# Nanobody substitutions at the surface of a Methylophaga Hpt domain

The target was an Hpt domain-containing protein from Methylophaga sp., and the sequence used may represent one domain of it.

Target sequence: MEKIMDNKMLFDKAQLLGRVDNDTVLVEQLMSLYIKQLSQMIESLKEALVLEDKRQVLSLAHKIKGSSVTICCQLISQKAAEIENHLINDNFNVAFIKDFISQIEHDARQFSSLLKDN

The binder was a nanobody (VHH) of 118 residues. Both chains were numbered sequentially, without an antibody numbering scheme.

Starting nanobody: QVQLQESGGGLVQAGGSLRLSCAASGYTGGIDIMGWYRQAPGKEREFVAAIISEDEIQYADSVKGRFTISRDNAKNTVYLQMNSLKPEDTAVYYCAAVSAFGGIRLYWGQGTQVTVSS

Predicted complex (target, then binder):
């Protein structure tokens, strides 16, 4: 039975393992570091949006995108890119940005469950 | 280029203690993870201990309760206090450092010999 959603889009563990020569302990350390930093960046991103600090929203979206690419979290990276591209195109729709932050926050919770089940 | 320098290895009787140090130099970005691996003759290198952040420390099951890792963030130096040493702890101990989120970079020291005699 095939799943409608591919969990590799949330986190491609096999790809990350390939990047670190199959060091499974290192992969778990990188996952733990990522979720901690991502949680902090999400909270800062919410705060920056409340203050309508456009520069800080862009900076944090860029950082979330980059770190998510590195750790092989394509869904989170793509959603952070939507926020980044929105701002690069001189837009600042608060509802749009808030929706993508909520989606990233949901994905972060799903990612955290993967770390616990290892 | 990051360079890691280990010190503190040597010969010790079973039940004894040693303290290893590893200093990192030559880096331009932050070091996110510092830790220790070891390789005994005829065996593959195995994880020993790591500090991922000041709040997050991990140990291999075989050393829990006997080894303590610590880090001096100002000096980017990591220490491994090894107590209650056993002959099976005999190995070359390698310092490792990871820079994670600008692209994963893994750095290794040259190793220091620890020999535990019965």
């Amino acid at each position: 039975m095939e799943k409608i959603m591919d969990n590799k889009m949330l986190f491609d563990k096999a790809q990350l393992l390939g990047r670190v020569d199959n060091d499974t302990v290192l992969v778990e350390q990188l996952m733990s570091l990522y979720i901690k930093q991502l949680s902090q960046m999400i909270e800062s991103l919410k705060e920056a949006l409340v203050l309508e600090d456009k520069r800080q929203v862009l900076s944090l979206a860029h950082k979330i995108k980059g770190s998510s690419v590195t750790i092989c979290c394509q869904l989170i990276s793509q959603k952070a890119a939507e926020i980044e591209n929105h701002l690069i195109n001189d837009n600042f729709n608060v509802a749009f940005i808030k929706d993508f932050i909520s989606q990233i926050e949901h994905d972060a919770r799903q990612f955290s469950s993967l770390l616990k089940d290892n | 280029q990051v360079q890691l320098q280990e010190s503190g290895g040597g010969l010790v009787q079973a039940g004894g203690s040693l303290r290893l140090s590893c200093a990192a130099s030559g880096y331009t970005g932050g070091i996110d993870i510092m830790g220790w691996y070891r390789q005994a003759p005829g065996k593959e290198r195995e994880f020993v201990a790591a500090i991922i952040s000041e709040d997050e420390i991990q140990y291999a099951d075989s050393v829990k309760g006997r080894f303590t890792i610590s880090r001096d963030n100002a000096k980017n130096t990591v220490y491994l206090q090894m107590n209650s040493l056993k002959p099976e702890d005999t190995a070359v101990y390698y310092c490792a450092a990871v820079s994670a989120f600008g692209g994963i970079r893994l750095y290794w020291g040259q190793g220091t010999q620890v020999t535990v005699s019965s």

The site on the target was largely helical. It combined nonpolar side chains (Leu16, Val20, Val25, Leu26, Leu30 and Leu33) with polar ones (Gln29, Ser32, Lys36, Gln37 and Thr70) and the loop residue Asp23.

Every structure and effect described here came from a model's prediction of the interface, not from measurement. Each mutant was built from the current lead, initially the starting nanobody, and compared with it. All substitutions were in the binder.

## CDR contacts around target Leu33 and Thr70

The first mutant carried tryptophan in place of Ile33, a CDR1 residue that rested against target Leu33. Computed binding went down sharply. The model could not place the nanobody reliably, perhaps because the broad indole ring did not fit a space suited to isoleucine.

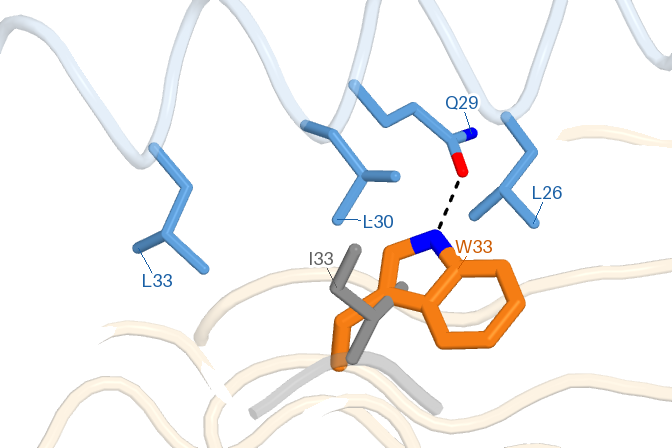
Tryptophan in place of Ile33 near target Leu26, Gln29, Leu30 and Leu33, with the old side chain gray, the new one orange and target residues blue. In every panel, a dashed line is a polar contact in that particular model; the text goes by what most predictions agree on, which may be fewer bonds.

The next combined leucine in place of Asp55, which formed a salt bridge from CDR2 to target Lys36, with alanine in place of Gly103, which grazed target Thr70 from CDR3. It came out far behind in the prediction, and its binding mode was uncertain. Loss of the charge pair or a less flexible CDR3 could have been responsible.

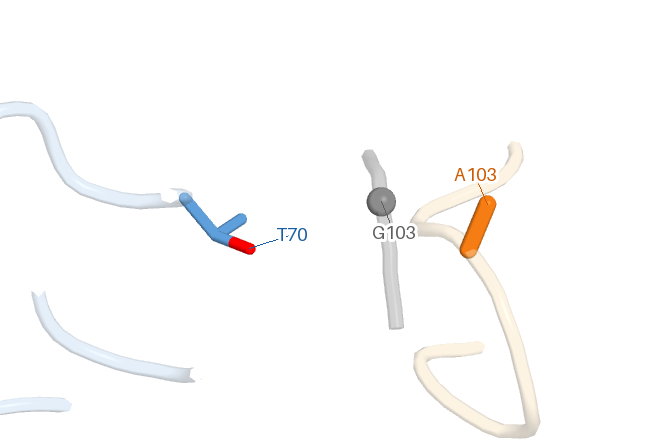
Alanine in place of Gly103 near target Thr70, with the mutant laid onto the earlier design's pose.

Leucine was then tested in place of Ile33, the CDR1 contact with target Leu33. This was predicted to be severely damaging, and no dependable complex emerged. The two residues are equal in size but branch at different carbons, so shape probably mattered here.

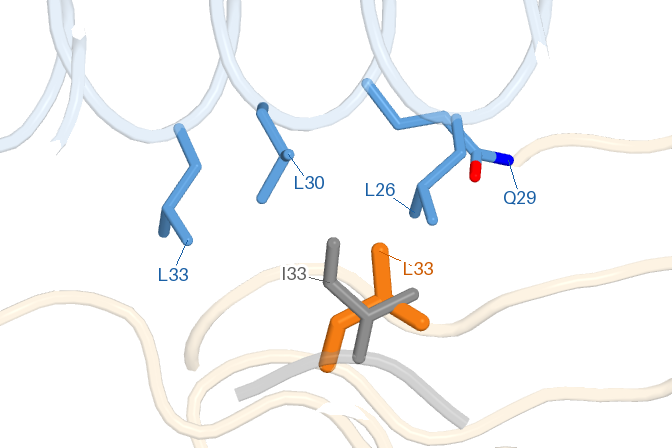
Leucine in place of Ile33, shown with target Leu26, Gln29, Leu30 and Leu33.

In CDR2, proline was introduced in place of Ile52, which lay against target Gln29 and Leu33. The mutant fell far behind in the prediction and lacked a well-defined orientation. Proline offers less nonpolar reach and constrains the backbone, either of which might have disturbed the contact.

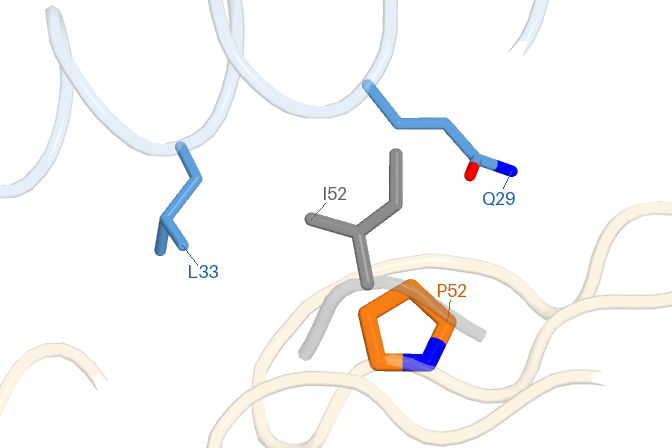
Proline in place of Ile52, shown with target Gln29 and Leu33.

Another mutant had phenylalanine in place of Ile104, the CDR3 residue nestled against target Val20 and Thr70. Computed binding dropped steeply, again without a trustworthy structure. A rigid ring may have suited this patch less well than a compact aliphatic chain. The starting nanobody remained the current lead.

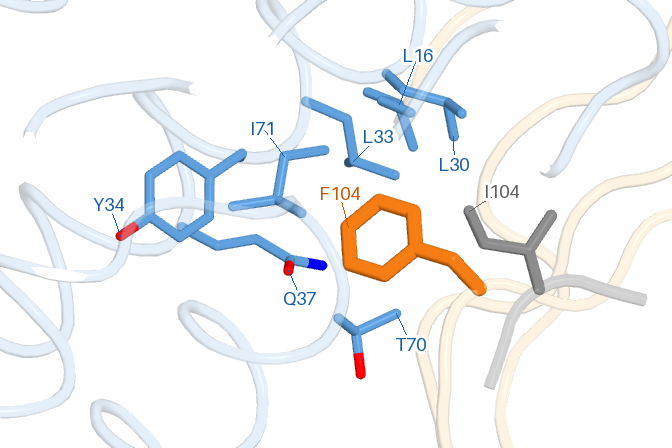
Phenylalanine in place of Ile104, shown with target Leu16, Leu30, Leu33, Tyr34, Gln37, Thr70 and Ile71.

## CDR3 and the polar rim

Alanine was placed at CDR3 position 101 in place of Phe101, whose ring touched target Leu33, Tyr34, Gln37 and Ser67. Computed binding went up, and this mutant became the current lead. Ala101 made no lasting contact, but binder Ile104 now reached target Leu30 and binder Leu106 reached target Leu26. Removing the ring apparently let the rest of the loop settle better, so its extensive contacts had been a poor guide to its value.

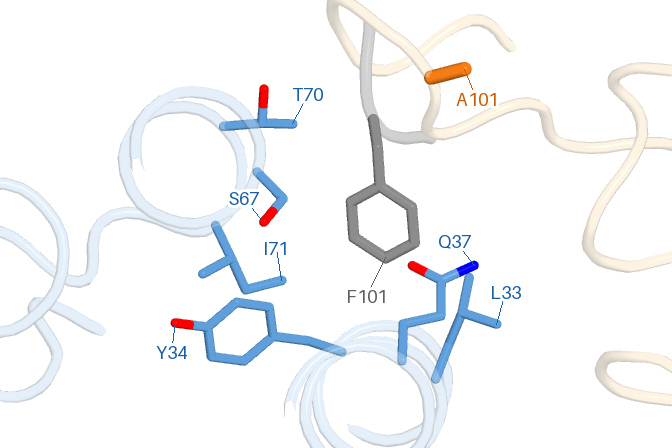
Alanine in place of Phe101, shown with target Leu33, Tyr34, Gln37, Ser67, Thr70 and Ile71.

The following mutant had arginine in place of both Glu56 in CDR2, which hydrogen-bonded to target Ser32, and Leu106 in CDR3, which touched target Leu26. It came out far ahead in the prediction, and both substitutions were carried forward. Arg56 kept the bond to Ser32. Arg106 stayed against Leu26 while adding a salt bridge to target Asp23 and a hydrogen bond to the backbone of target Val20. Arginine's long stem and charged tip plausibly suited this boundary between nonpolar and acidic surface, although the paired change did not isolate either contribution.

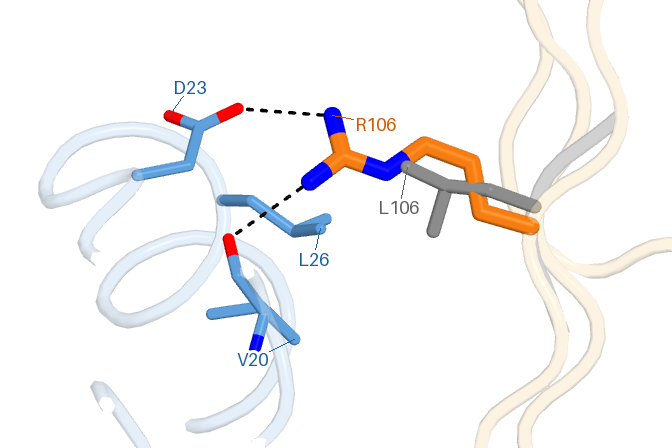
Arginine in place of Leu106, shown with target Val20, Asp23 and Leu26.

## The helix face around target Gln29

Asparagine was tested in place of Ala50, a CDR2 residue only lightly touching target Gln29. The prediction put this mutant behind. Asn50 pressed against Gln29, but binder Gln58 lost its hydrogen bond to that residue, binder Asp55 lost its salt bridge, and binder Ile104 left target Leu30. Binder Arg56 also moved against the like-charged target Lys36. The added bulk seemed to have shifted the interface.

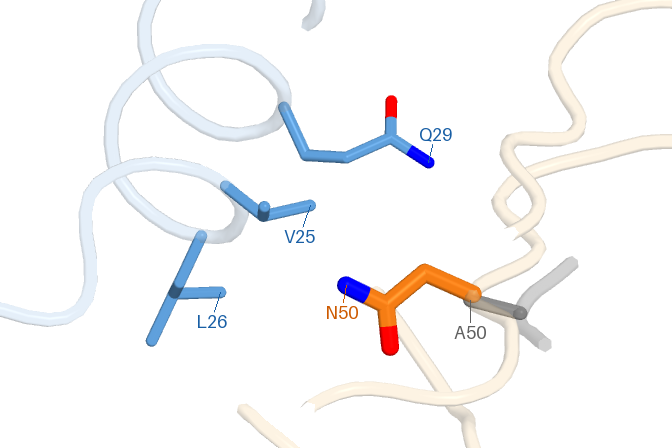
Asparagine in place of Ala50, shown with target Val25, Leu26 and Gln29.

Next, valine in place of Ile52, which then contacted target Gln29, was paired with isoleucine in place of Ala100, a CDR3 residue skimming target Leu30, Leu33 and Thr70. The pair was predicted to be tolerated, with no clear gain, and was not retained. Val52 preserved the Gln29 contact and Ile100 met Leu33, while binder Ile104 lost Leu30. These changes may have offset one another.

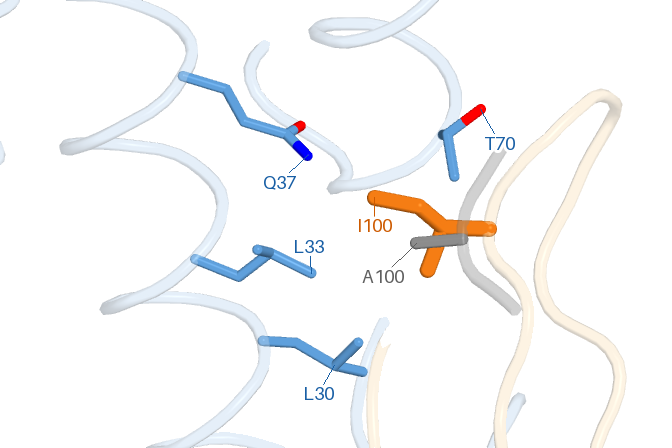
Isoleucine in place of Ala100, shown with target Leu30, Leu33, Gln37 and Thr70.

Leucine in place of Ile33 was revisited in the current lead, where the isoleucine only brushed target Leu26, Gln29 and Leu30. Computed binding went down, though less drastically than in the starting nanobody. The leucine lay against Gln29 with no contact lost elsewhere, so the contacts did not explain the decline.

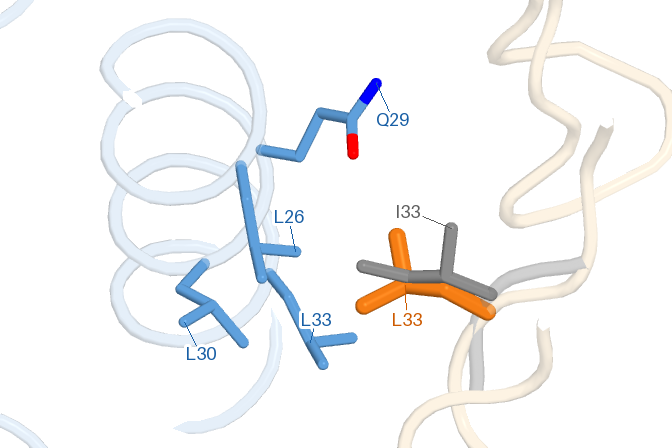
Leucine in place of Ile33 in the current lead, shown with target Leu26, Gln29, Leu30 and Leu33.

## Small loop residues at the periphery

One mutant carried asparagine in place of Gly102, which made marginal contact with target Thr70 from CDR3. Computed binding was essentially unchanged, and the current lead was kept. Asn102 had no persistent target partner, suggesting that its side chain lay outside the interface.

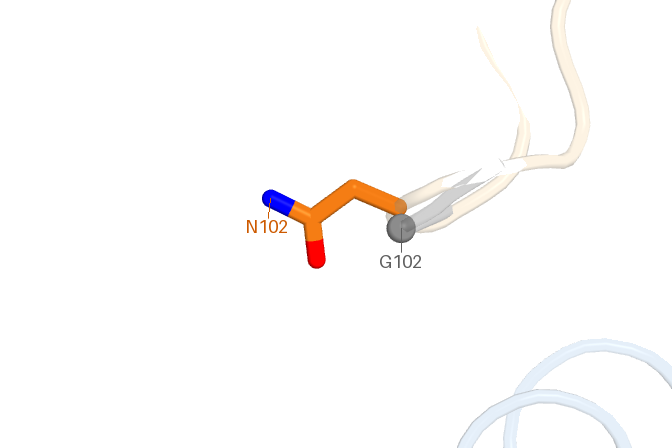
Asparagine in place of Gly102, with no target residue close enough to be drawn.

Glycine was then put in place of Ser53, a CDR2 residue at the fringe of target Leu33 and Lys36. The substitution was predicted to be advantageous and was carried forward. Gly53 only grazed Leu33, while binder Ile33 gained contact with target Leu30 and binder Arg106 lost contact with target Leu26. Extra room or backbone freedom may have let the neighboring CDR1 seat more closely.

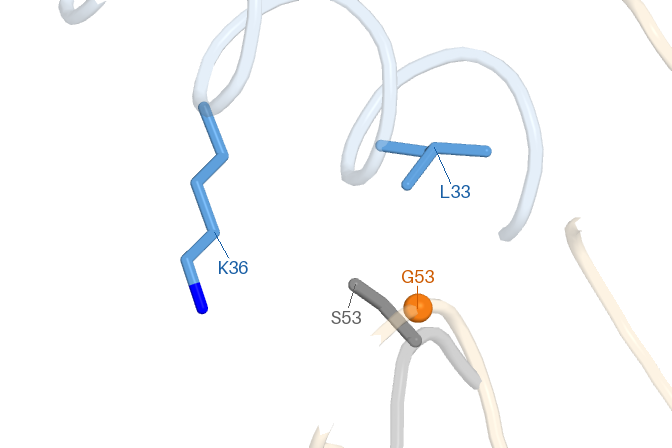
Glycine in place of Ser53, shown with target Leu33 and Lys36.

## The central patch and its flanking polar contacts

Leucine in place of Gln58, the CDR2 hydrogen-bond partner of target Gln29, was combined with asparagine in place of Ile104, which covered target Val20, Leu30 and Thr70. Computed binding fell heavily, and the complex could not be modelled with confidence. One substitution removed a polar partner and the other put an amide on a largely nonpolar patch, so either could have caused the loss.

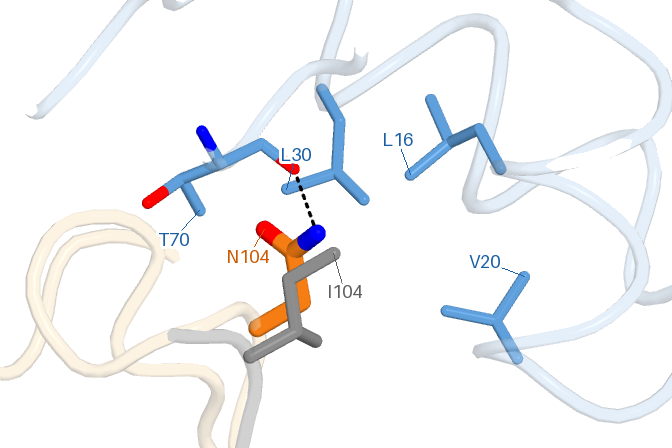
Asparagine in place of Ile104, shown with target Leu16, Val20, Leu30 and Thr70.

A further mutant had asparagine in place of Ile52, then against target Gln29 and Leu33, and valine in place of Arg106, which bonded to target Asp23 and the Val20 backbone. Together these were predicted to be highly damaging, leaving the orientation unresolved. Valine could not reproduce arginine's polar bonds, and asparagine was probably a poor partner for Leu33, but their effects were not separable.

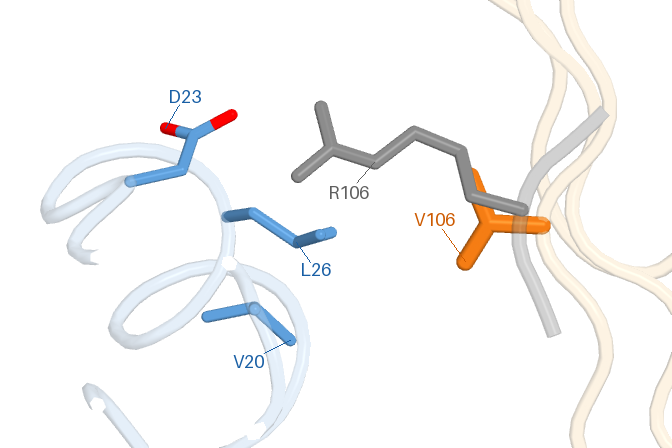
Valine in place of Arg106 near target Val20, Asp23 and Leu26, with the mutant laid onto the earlier design's pose.

Aspartate in place of Gln58, which hydrogen-bonded to target Gln29, was tested alongside threonine in place of Arg105, a CDR3 residue without a stable target contact. The mutant came out about level in the prediction and was not adopted. Asp58 maintained the hydrogen bond and Thr105 remained unengaged, suggesting that another hydrogen-bonding side chain could serve at position 58.

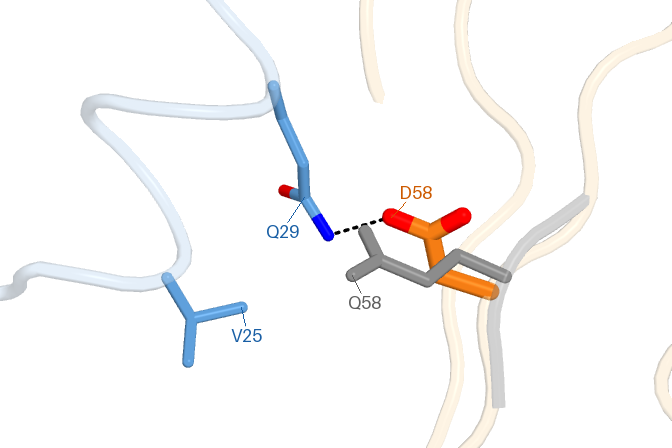
Aspartate in place of Gln58, shown with target Val25 and Gln29.

Histidine was introduced in place of Ile33, now against target Gln29 and Leu30, together with serine in place of Arg56, the partner of target Ser32. The prediction placed this mutant far behind. His33 touched target Leu26 and Gln29 and hydrogen-bonded to the latter, but left Leu30. Ser56 lost the Ser32 bond and merely skimmed target Lys36. Binder Phe47 and Gln58 gained packing with Gln29, and binder Arg106 with Leu26, while binder Ile104 lost target Val20. The new contacts apparently did not compensate for those lost, though neither substitution could be singled out.

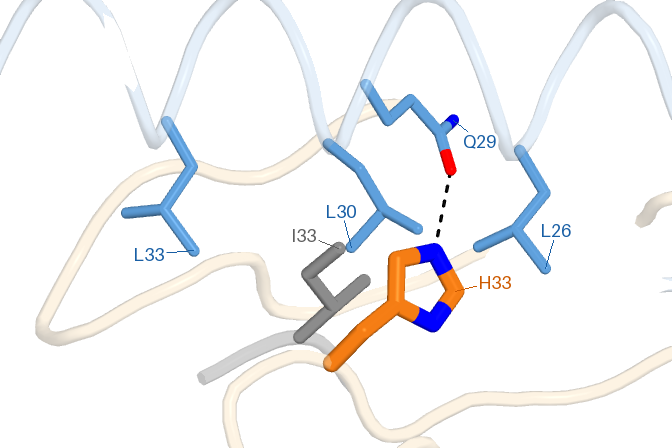
Histidine in place of Ile33, shown with target Leu26, Gln29, Leu30 and Leu33.

## The edges at target Asp23 and Lys36

Tyrosine was tested alone in place of Arg106, which engaged target Asp23 and the Val20 backbone. Computed binding went down. Tyr106 hydrogen-bonded to Asp23 and lay against target Leu26, but the salt bridge and backbone bond were gone. Binder Ile33 also lost its packing with target Leu30, as did binder Tyr37 with Asp23. A neutral hydroxyl seemed an incomplete replacement for the charged guanidinium group.

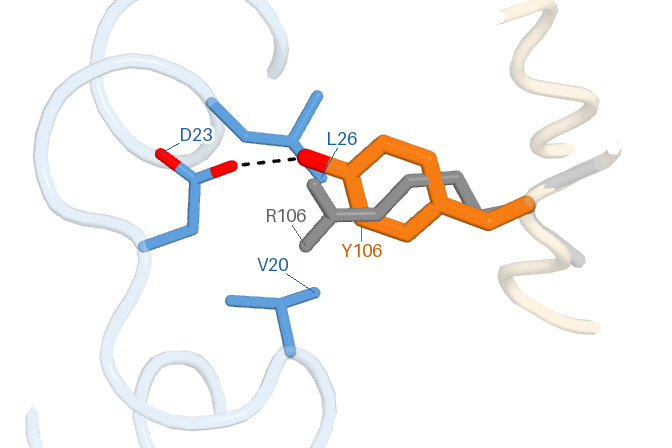
Tyrosine in place of Arg106, shown with target Val20, Asp23 and Leu26.

Another mutant carried tyrosine in place of Gly53, which grazed target Leu33, and leucine in place of Gly103, whose backbone hydrogen-bonded to target Thr70. It came out behind in the prediction. Tyr53 lay against Leu33 and target Lys36, but binder Asp55 lost its salt bridge to that lysine. Leu103 made no sustained contact, the Thr70 bond passed to binder Gly102, and binder Arg106 regained target Leu26. The ring may have displaced the charge pair, although a cost from Leu103 could not be excluded.

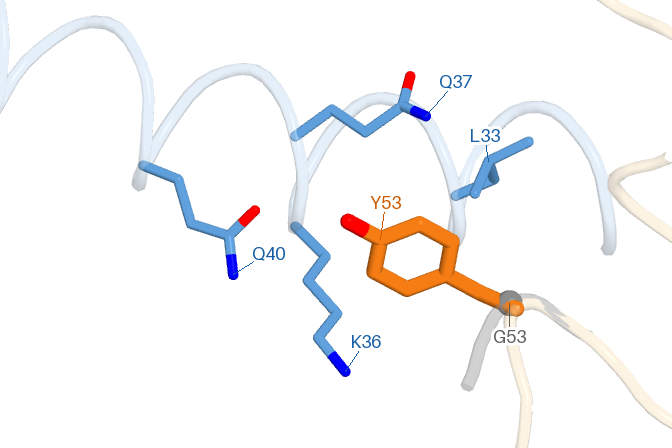
Tyrosine in place of Gly53, shown with target Leu33, Lys36, Gln37 and Gln40.

Aspartate was examined in place of Arg56, the hydrogen-bond partner of target Ser32. The charge reversal was predicted to be tolerated, without an advantage, and was not kept. Asp56 instead formed a salt bridge with target Lys36, and binder Arg106 again touched target Leu26. Position 56 thus appeared to accept either charge, indirectly favoring Arg106 as the source of the earlier large gain.

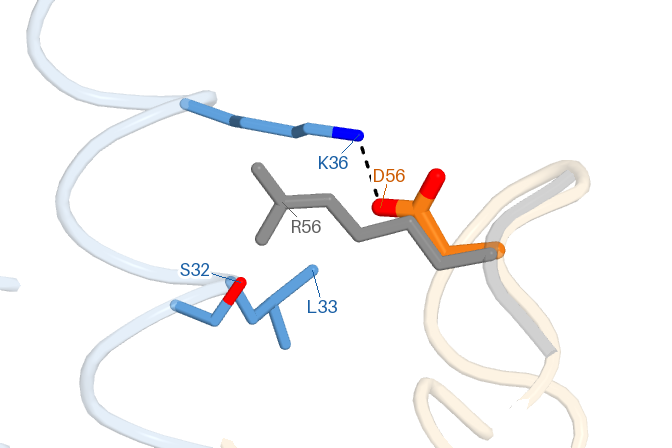
Aspartate in place of Arg56, shown with target Ser32, Leu33 and Lys36.

## The complete interface

The best design carried glycine in place of Ser53, arginine in place of Glu56, alanine in place of Phe101 and arginine in place of Leu106. It came out far ahead of the starting nanobody in the prediction, with a confidently modelled interface.

Final nanobody: QVQLQESGGGLVQAGGSLRLSCAASGYTGGIDIMGWYRQAPGKEREFVAAIIGEDRIQYADSVKGRFTISRDNAKNTVYLQMNSLKPEDTAVYYCAAVSAAGGIRRYWGQGTQVTVSS

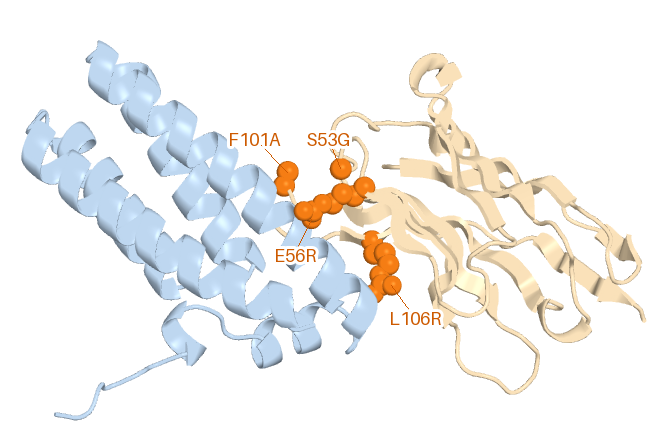
The whole final complex, with the target pale blue, the binder pale orange and side chains that differ from the start as orange spheres.

The predictions favored compact, branched nonpolar side chains at the center: binder Ile33 against target Gln29 and Leu30, Ile52 against target Gln29 and Leu33, and Ile104 across target Val20, Leu30 and Thr70. Valine was tolerated at position 52 in a paired mutant, whereas even leucine was unfavorable at position 33. Binder Asp32, Phe47 and Val98, none of which was varied, lay against target Leu33, Val25 and Leu26, respectively.

Around this center, the predictions favored matched polar partners. These were arginine at binder position 106 for target Asp23 and the Val20 backbone, an acid at 55 for target Lys36, a hydrogen-bonding residue at 58 for target Gln29, and a residue at 56 able to reach target Ser32 or Lys36. Framework Tyr37 also bonded to Asp23, and the backbone of binder Gly103 to Thr70.

Small residues were preferred at binder positions 50, 53 and 101. The changes to avoid, according to the predictions, were rings at 33 or 104, proline at 52, loss of the charge at 106, and added bulk that gained a local contact at the expense of established ones.